Reshaping a nanobody against an Actinoplanes CdiI domain protein

The surface covered by this nanobody was a mostly helical patch, with some adjoining loop, on a CdiI immunity protein domain-containing protein from Actinoplanes. Every structure and binding verdict here is a prediction, with no experimental measurement behind it.

The target sequence: MAELEARSALQKVRDLLQSYVMDAGGMQGVRAEFEHTAQATTRFLRQELDALESVLADELPPGTLLRLVEDDANWGLDDPSDAGAAAFLREVADILRSVIDSAR

The starting nanobody: EVQLVESGGGLVQPGGSLRLSCAASGRTSGIILMGWFRQAPGQEREFVALIKWINGETDYSDSAKGRFTISRDNAKNTVYLQMNSLKPEDTGVYFCAARVKNSPVAFYWGQGTQVTVSS

Modelled complex:
Amino acid sequence: MAELEARSALQKVRDLLQSYVMDAGGMQGVRAEFEHTAQATTRFLRQELDALESVLADELPPGTLLRLVEDDANWGLDDPSDAGAAAFLREVADILRSVIDSAR
Amino acid sequence: EVQLVESGGGLVQPGGSLRLSCAASGRTSGIILMGWFRQAPGQEREFVALIKWINGETDYSDSAKGRFTISRDNAKNTVYLQMNSLKPEDTGVYFCAARVKNSPVAFYWGQGTQVTVSS
Repeated sequence: MAELEARSALQKVRDLLQSYVMDAGGMQGVRAEFEHTAQATTRFLRQELDALESVLADELPPGTLLRLVEDDANWGLDDPSDAGAAAFLREVADILRSVIDSAR
Repeated sequence: EVQLVESGGGLVQPGGSLRLSCAASGRTSGIILMGWFRQAPGQEREFVALIKWINGETDYSDSAKGRFTISRDNAKNTVYLQMNSLKPEDTGVYFCAARVKNSPVAFYWGQGTQVTVSS
């Protein structure tokens, strides 16, 4: 059960990156995509934030976060490591949280 | 540009069912969300159901849960809303909506299809 839920959280983050982050053209673009979705509903965004925070809190196999960002966000990191990927994902999480909070 | 065309609205008795369809055309490759909103006279447009295009995950308003089912046909760029156990409160214009990634508008909207639930 915990393993299946952890895989579900990781898959939700992959989907989030492909939907809102890939091809967004920078963090301003990422914010805009979240804001546009939030105009309709925040329910997906809240679930995606929960999944993102869960992935960041978990101890995942080495290389998992780096591959996630490089493959599913299609984003070149200044620090191409799991630590650099985690920092990138935290920035995404912070933006998402800000958008959700502003949407009420 | 994306164009959305709804169909399937009509008049139905309470307890009845309707199936709405919405076909997207134009620059559809960037669609990330599709779904349905509705608007009753004198009220703001309200969320009914959305489906994530990448994976088929769904979200419903509280009033829709358990009675309405959103589904998709990716090959046809079409979303459906199966509405069961309809109530007079469900009466309104149902609008198809699509979020297209990197679009300057939040959602593209269809012109709407009327659903009337009346005995």

Numbering runs sequentially along each chain, without an antibody scheme. At the outset, the binder's CDR2 reached from target Asp15 to Arg43 and Phe44, CDR1 met target Tyr20, Thr37 and Phe44, and CDR3 spanned target Gln18 to Asp23 and Glu33 to Ala40. Each variant was made from the best design so far, which we call the parent.

1. Judged against the parent, S103A conferred essentially no change in predicted binding. This CDR3 serine had only grazed target Glu33 and His36, and alanine still grazed His36, so the hydroxyl apparently contributed little. The starting design remained the parent.

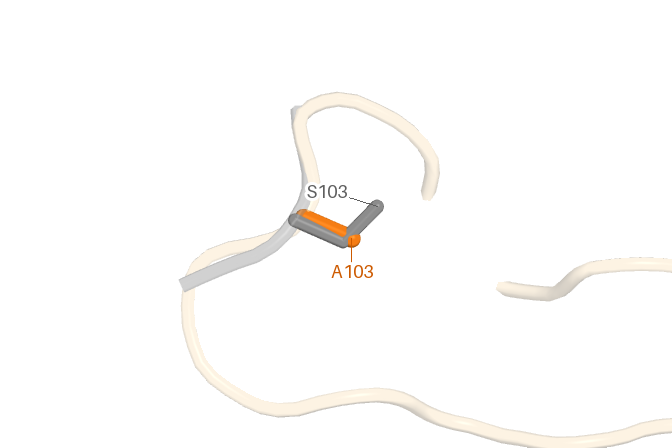
S103A, with the old side chain gray and the new one orange; target residues, blue in other close-ups, are too distant to be drawn. The close-ups each come from a single predicted structure, whose polar contacts are dashed; the description keeps to bonds found in a majority of the models.

2. Looking at L50K, D59F and P104R, the computed verdict was strongly unfavorable. In CDR2, Leu50 had rested against target Thr41 and Phe44, while Asp59 hydrogen-bonded to Thr41 and formed a salt bridge with target Arg43. Binder Pro104 had skimmed target His36. The variant could not be placed reliably, so lost polar pairing was only one possible cause.

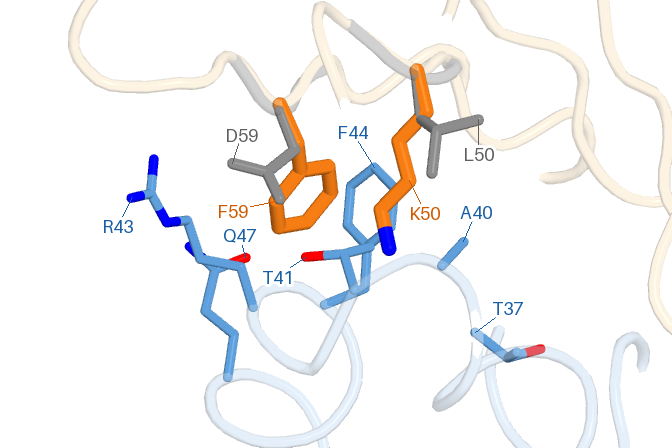
D59F and L50K, superimposed on the parent's pose, near target Thr41, Arg43 and Phe44.

3. Our model estimated that I54V, D59Y and S103N greatly diminished binding. Binder Ile54 had lain against target Asp15 and Gln18, and Ser103 was peripheral. Again no dependable pose emerged. Both this variant and the last had put an aromatic ring in place of binder Asp59, which cast suspicion on that change without isolating it.

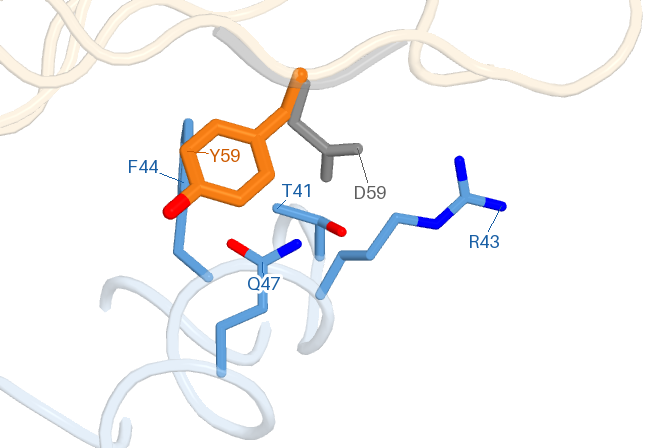
D59Y, superimposed on the parent's pose, beside target Thr41, Arg43, Phe44 and Gln47.

4. Compared with the parent, F107L conferred improved predicted binding. Both side chains at this CDR3 position sat against target Ala40. Leucine may have fitted there more comfortably, but the contacts did not explain the gain, and some were lost, including binder Lys101's hydrogen bond to the target Met22 backbone. This variant became the parent.

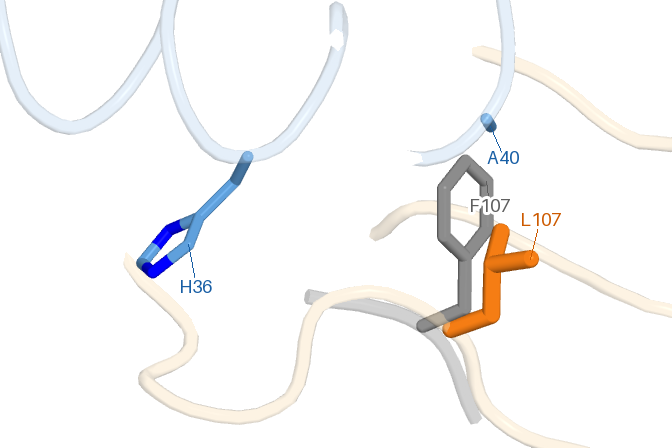
F107L beside target His36 and Ala40.

5. For L107V, the predicted binding verdict was unfavorable. Valine still touched target Ala40, and binder Phe47 and Tyr60 even gained contacts with target Arg43. Perhaps the shorter, beta-branched side chain filled the space less well. Leucine stayed.

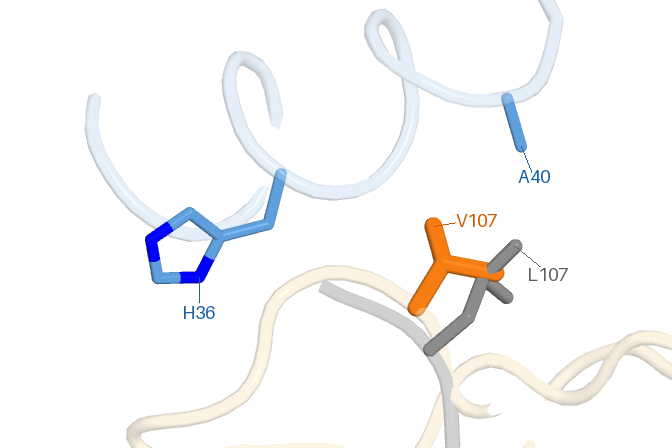
L107V beside target His36 and Ala40.

6. Our model estimated that L107D sharply diminished binding. Aspartate gave up the contact with target Ala40 and hydrogen-bonded to target His36 instead. That bond presumably could not repay the cost of bringing a charge to a nonpolar contact.

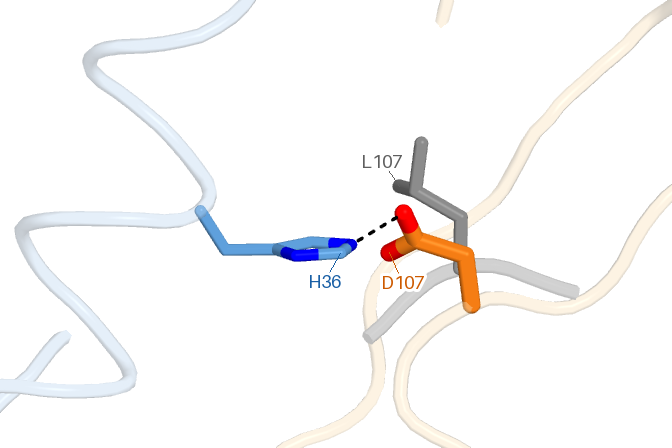
L107D near target His36, with the parent superimposed on the variant's pose.

7. Judged against the parent, K52M, R99W and V105P conferred improved modelled binding. In CDR2, Met52 surrendered lysine's salt bridge to target Glu48 but nestled against target Tyr20 as well as Phe44. In CDR3, Trp99 lost arginine's polar links to target Glu33 and His36 and lay across His36 and Ala40. Binder Pro105 reached target Ala32, Glu33 and His36, where valine had made no lasting contact. Broader nonpolar contact plausibly helped, and all three changes were carried forward.

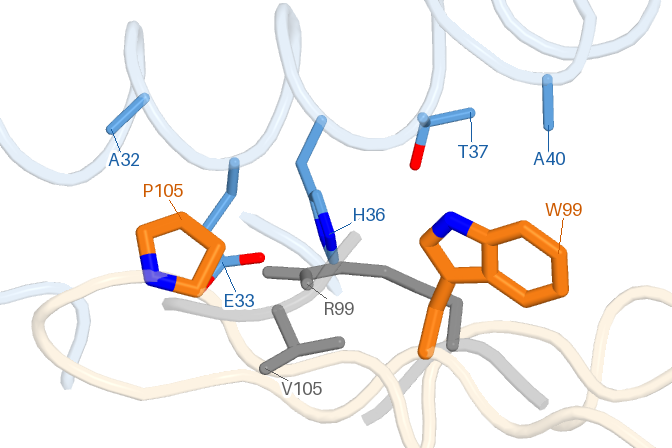
R99W and V105P among target Ala32, Glu33, His36, Thr37 and Ala40.

8. Looking at S103G, the computed verdict was strongly unfavorable. A glancing contact with target Ala24 merely gave way to one with Glu33, which did not explain the drop. Since alanine had been tolerated earlier, glycine may have made CDR3 too flexible.

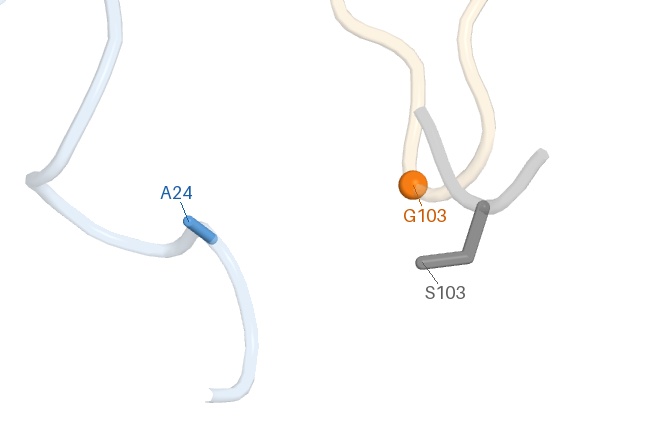
S103G near target Ala24.

9. Our model estimated that N55R, K101Y and L107S greatly diminished binding. Binder Asn55 had hydrogen-bonded to target Asp15, and binder Lys101 to the backbone of target Gln18, Ser19 and Met22. Binder Leu107 by now only brushed target His36. Tyrosine could hardly reproduce lysine's bonding, but without a trustworthy pose the cause remained uncertain.

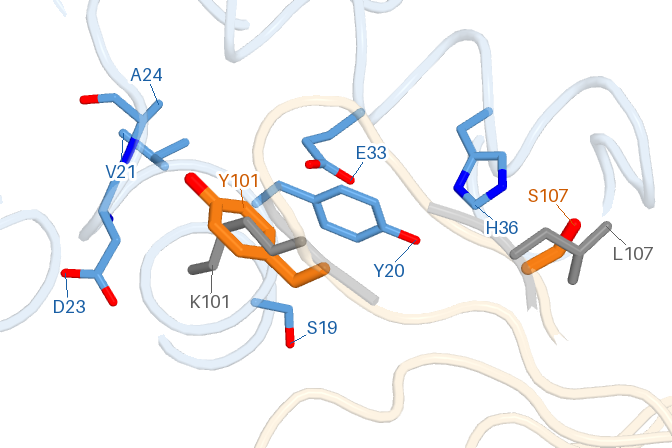
K101Y and L107S, with target Ser19, Tyr20, Asp23, Glu33 and His36.

10. Relative to the parent, I32V, K101E and L107D conferred diminished predicted binding. In CDR1, Val32 kept contact with target Tyr20 and added Ser19. Binder Glu101 hydrogen-bonded to target His36 and Thr37, and binder Asp107 to His36. These bonds apparently did not make up for lysine's lost backbone bonds, or for placing an acid beside target Glu33.

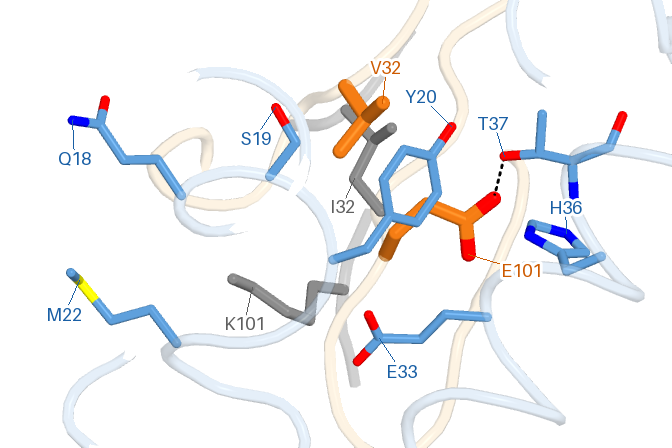
K101E and I32V among target Ser19, Tyr20, Glu33, His36 and Thr37.

11. For T58I, D59G and L107I, the modelled verdict was strongly unfavorable. Binder positions 58 and 107 made only faint contact before and after. Binder Gly59, however, lost aspartate's hydrogen bond to target Thr41 and its close fit against Arg43 and Phe44, making it the likeliest cause.

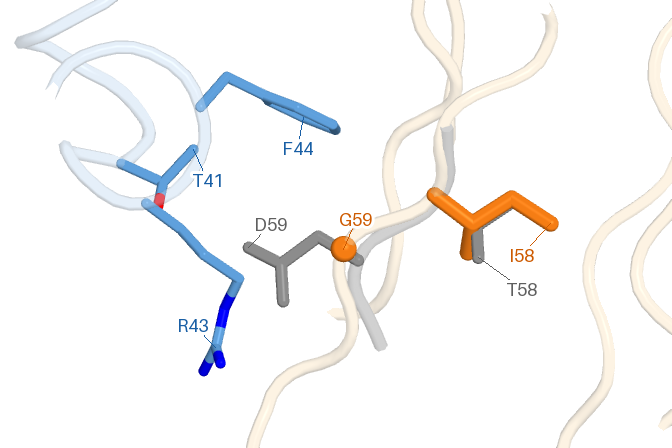
D59G and T58I beside target Thr41, Arg43 and Phe44.

12. Our model estimated that K101S severely diminished binding. Serine hydrogen-bonded to target Glu33 but no longer reached the backbone of target Gln18, Ser19 and Met22. This change stood alone, so it pointed directly to the lysine, whose long arm probably delivered a positive charge to carbonyl oxygens at the end of a helix.

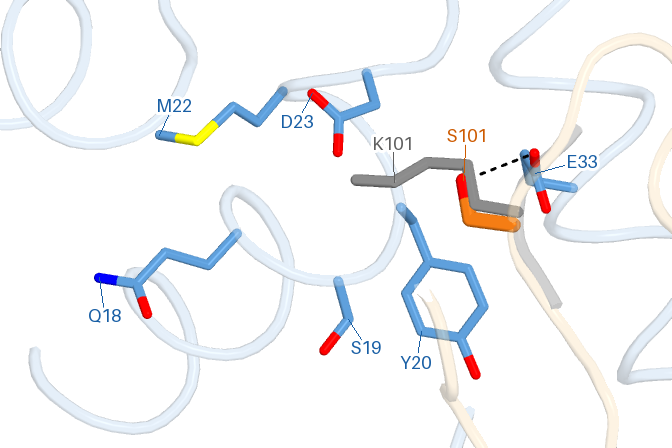
K101S with target Gln18, Ser19, Met22 and Glu33.

13. Judged against the parent, W99Q, A106P and L107F conferred improved predicted binding. Where tryptophan had leaned on target His36 and Ala40, binder Gln99 hydrogen-bonded to the side chains and backbone of target Glu33 and Thr37, its amide able both to donate and to accept. Binder positions 106 and 107 had only skimmed His36; now Pro106 pressed against target His36 and Gln39, and Phe107 covered Ala40. The credit could not be divided, and this variant became the parent.

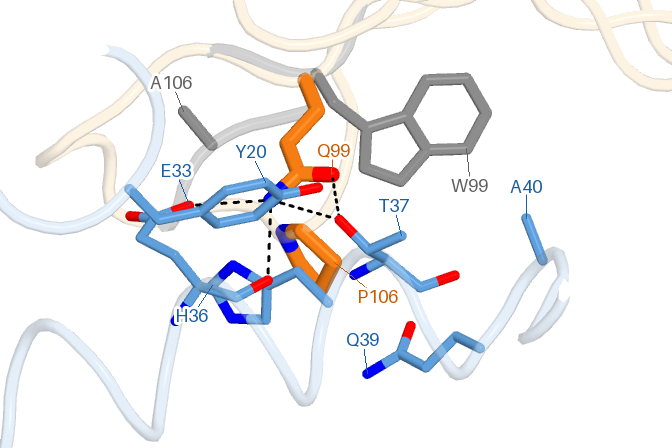
W99Q and A106P among target Glu33, His36, Thr37, Gln39 and Ala40.

14. Looking at T58I, the predicted verdict was neutral. This CDR2 position went from light contact with target Arg43 and Phe44 to a hydrogen bond from its own backbone to Arg43. That tolerance strengthened the suspicion against D59G in variant 11. Threonine was retained.

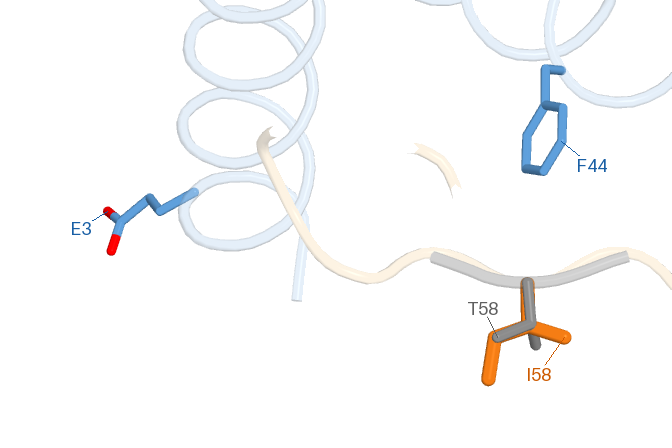
T58I with target Glu3 and Phe44.

15. Our model estimated that P106A left binding about the same. Alanine kept the contact with target His36 and lost that with Gln39, suggesting that proline had not been essential to the gain in variant 13. The parent kept its proline.

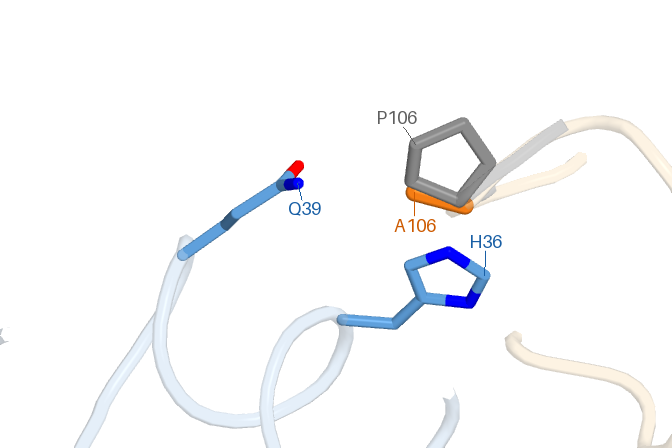
P106A beside target His36 and Gln39.

16. Set against the parent, L33S, E57K and N102R conferred greatly diminished predicted binding. Binder Leu33 had fitted against target Thr37 and Phe44, binder Glu57 had formed a salt bridge with target Arg7, and binder Asn102 had hydrogen-bonded to target Glu33 and the Asp23 backbone. No reliable pose was found, so lost packing, reversed charge and added bulk all remained possible causes.

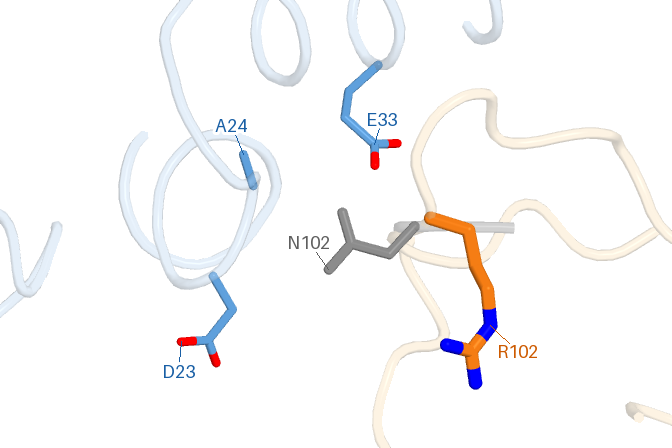
N102R near target Asp23, Ala24 and Glu33.

17. For E57D, S103T and P105S, the computed verdict was neutral. The shorter binder Asp57 traded the salt bridge to target Arg7 for contact with Phe44, while binder positions 103 and 105 stayed at the fringe near target His36. That salt bridge thus seemed dispensable. The parent was unchanged.

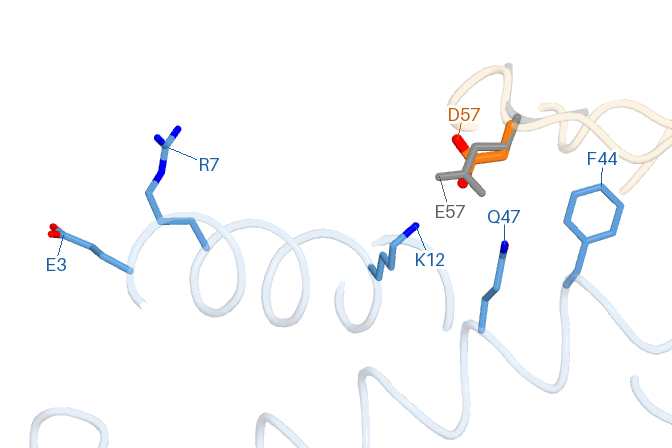
E57D with target Arg7, Lys12, Phe44 and Gln47.

18. Our model estimated that N55E, E57Y and P106N diminished binding. Binder Glu55 hydrogen-bonded to target Ser19 instead of Asp15, yet stayed against that aspartate, where like charges may have repelled. Binder Tyr57 left target Arg7 for Phe44 and Gln47, and binder Asn106 kept only a light touch on target His36. None of these changes was isolated, and none was kept.

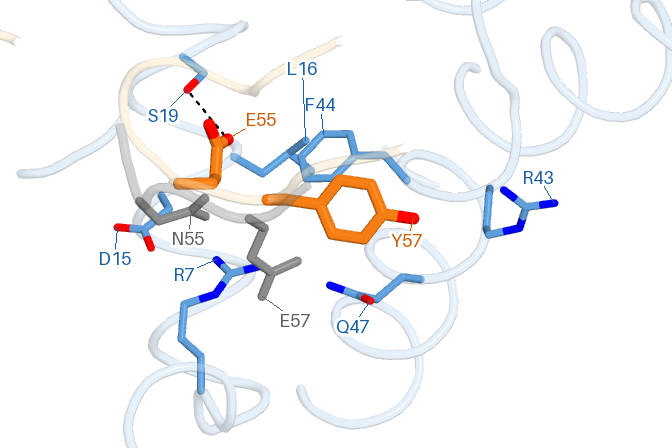
N55E and E57Y among target Arg7, Asp15, Ser19, Phe44 and Gln47.

The best design was variant 13, predicted to bind far better than the start, with a confidently modelled interface. It carried K52M, R99Q, V105P and A106P, while position 107 had returned to phenylalanine.

Its sequence: EVQLVESGGGLVQPGGSLRLSCAASGRTSGIILMGWFRQAPGQEREFVALIMWINGETDYSDSAKGRFTISRDNAKNTVYLQMNSLKPEDTGVYFCAAQVKNSPPPFYWGQGTQVTVSS

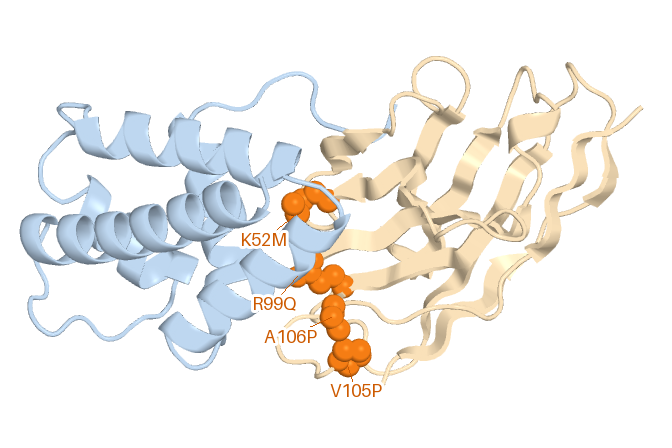
The final complex, with the target pale blue, the binder pale orange and side chains that differ from the start as orange spheres.

So what did this target want from a binder? The predictions most clearly favored lysine at binder position 101, reaching the backbone of target Gln18, Ser19 and Met22. On the evidence of combined changes, they also favored binder Asp59 against target Thr41 and Arg43, a neutral amide at binder 55 beside target Asp15, and binder Gln99 bonding to target Glu33 and Thr37.

Around those polar contacts, the favored design set nonpolar side chains at binder 32, 33 and 52 against target Tyr20 and Phe44. Binder 107 was best served by leucine or phenylalanine near target Ala40, perhaps depending on its neighbors, while binder 57, 58, 103, 105 and 106 tolerated some modest substitutions. The predictions argued against shortening Lys101, against glycine at 103, against valine or aspartate at 107 and, less directly, against replacing Asp59 with glycine or an aromatic ring.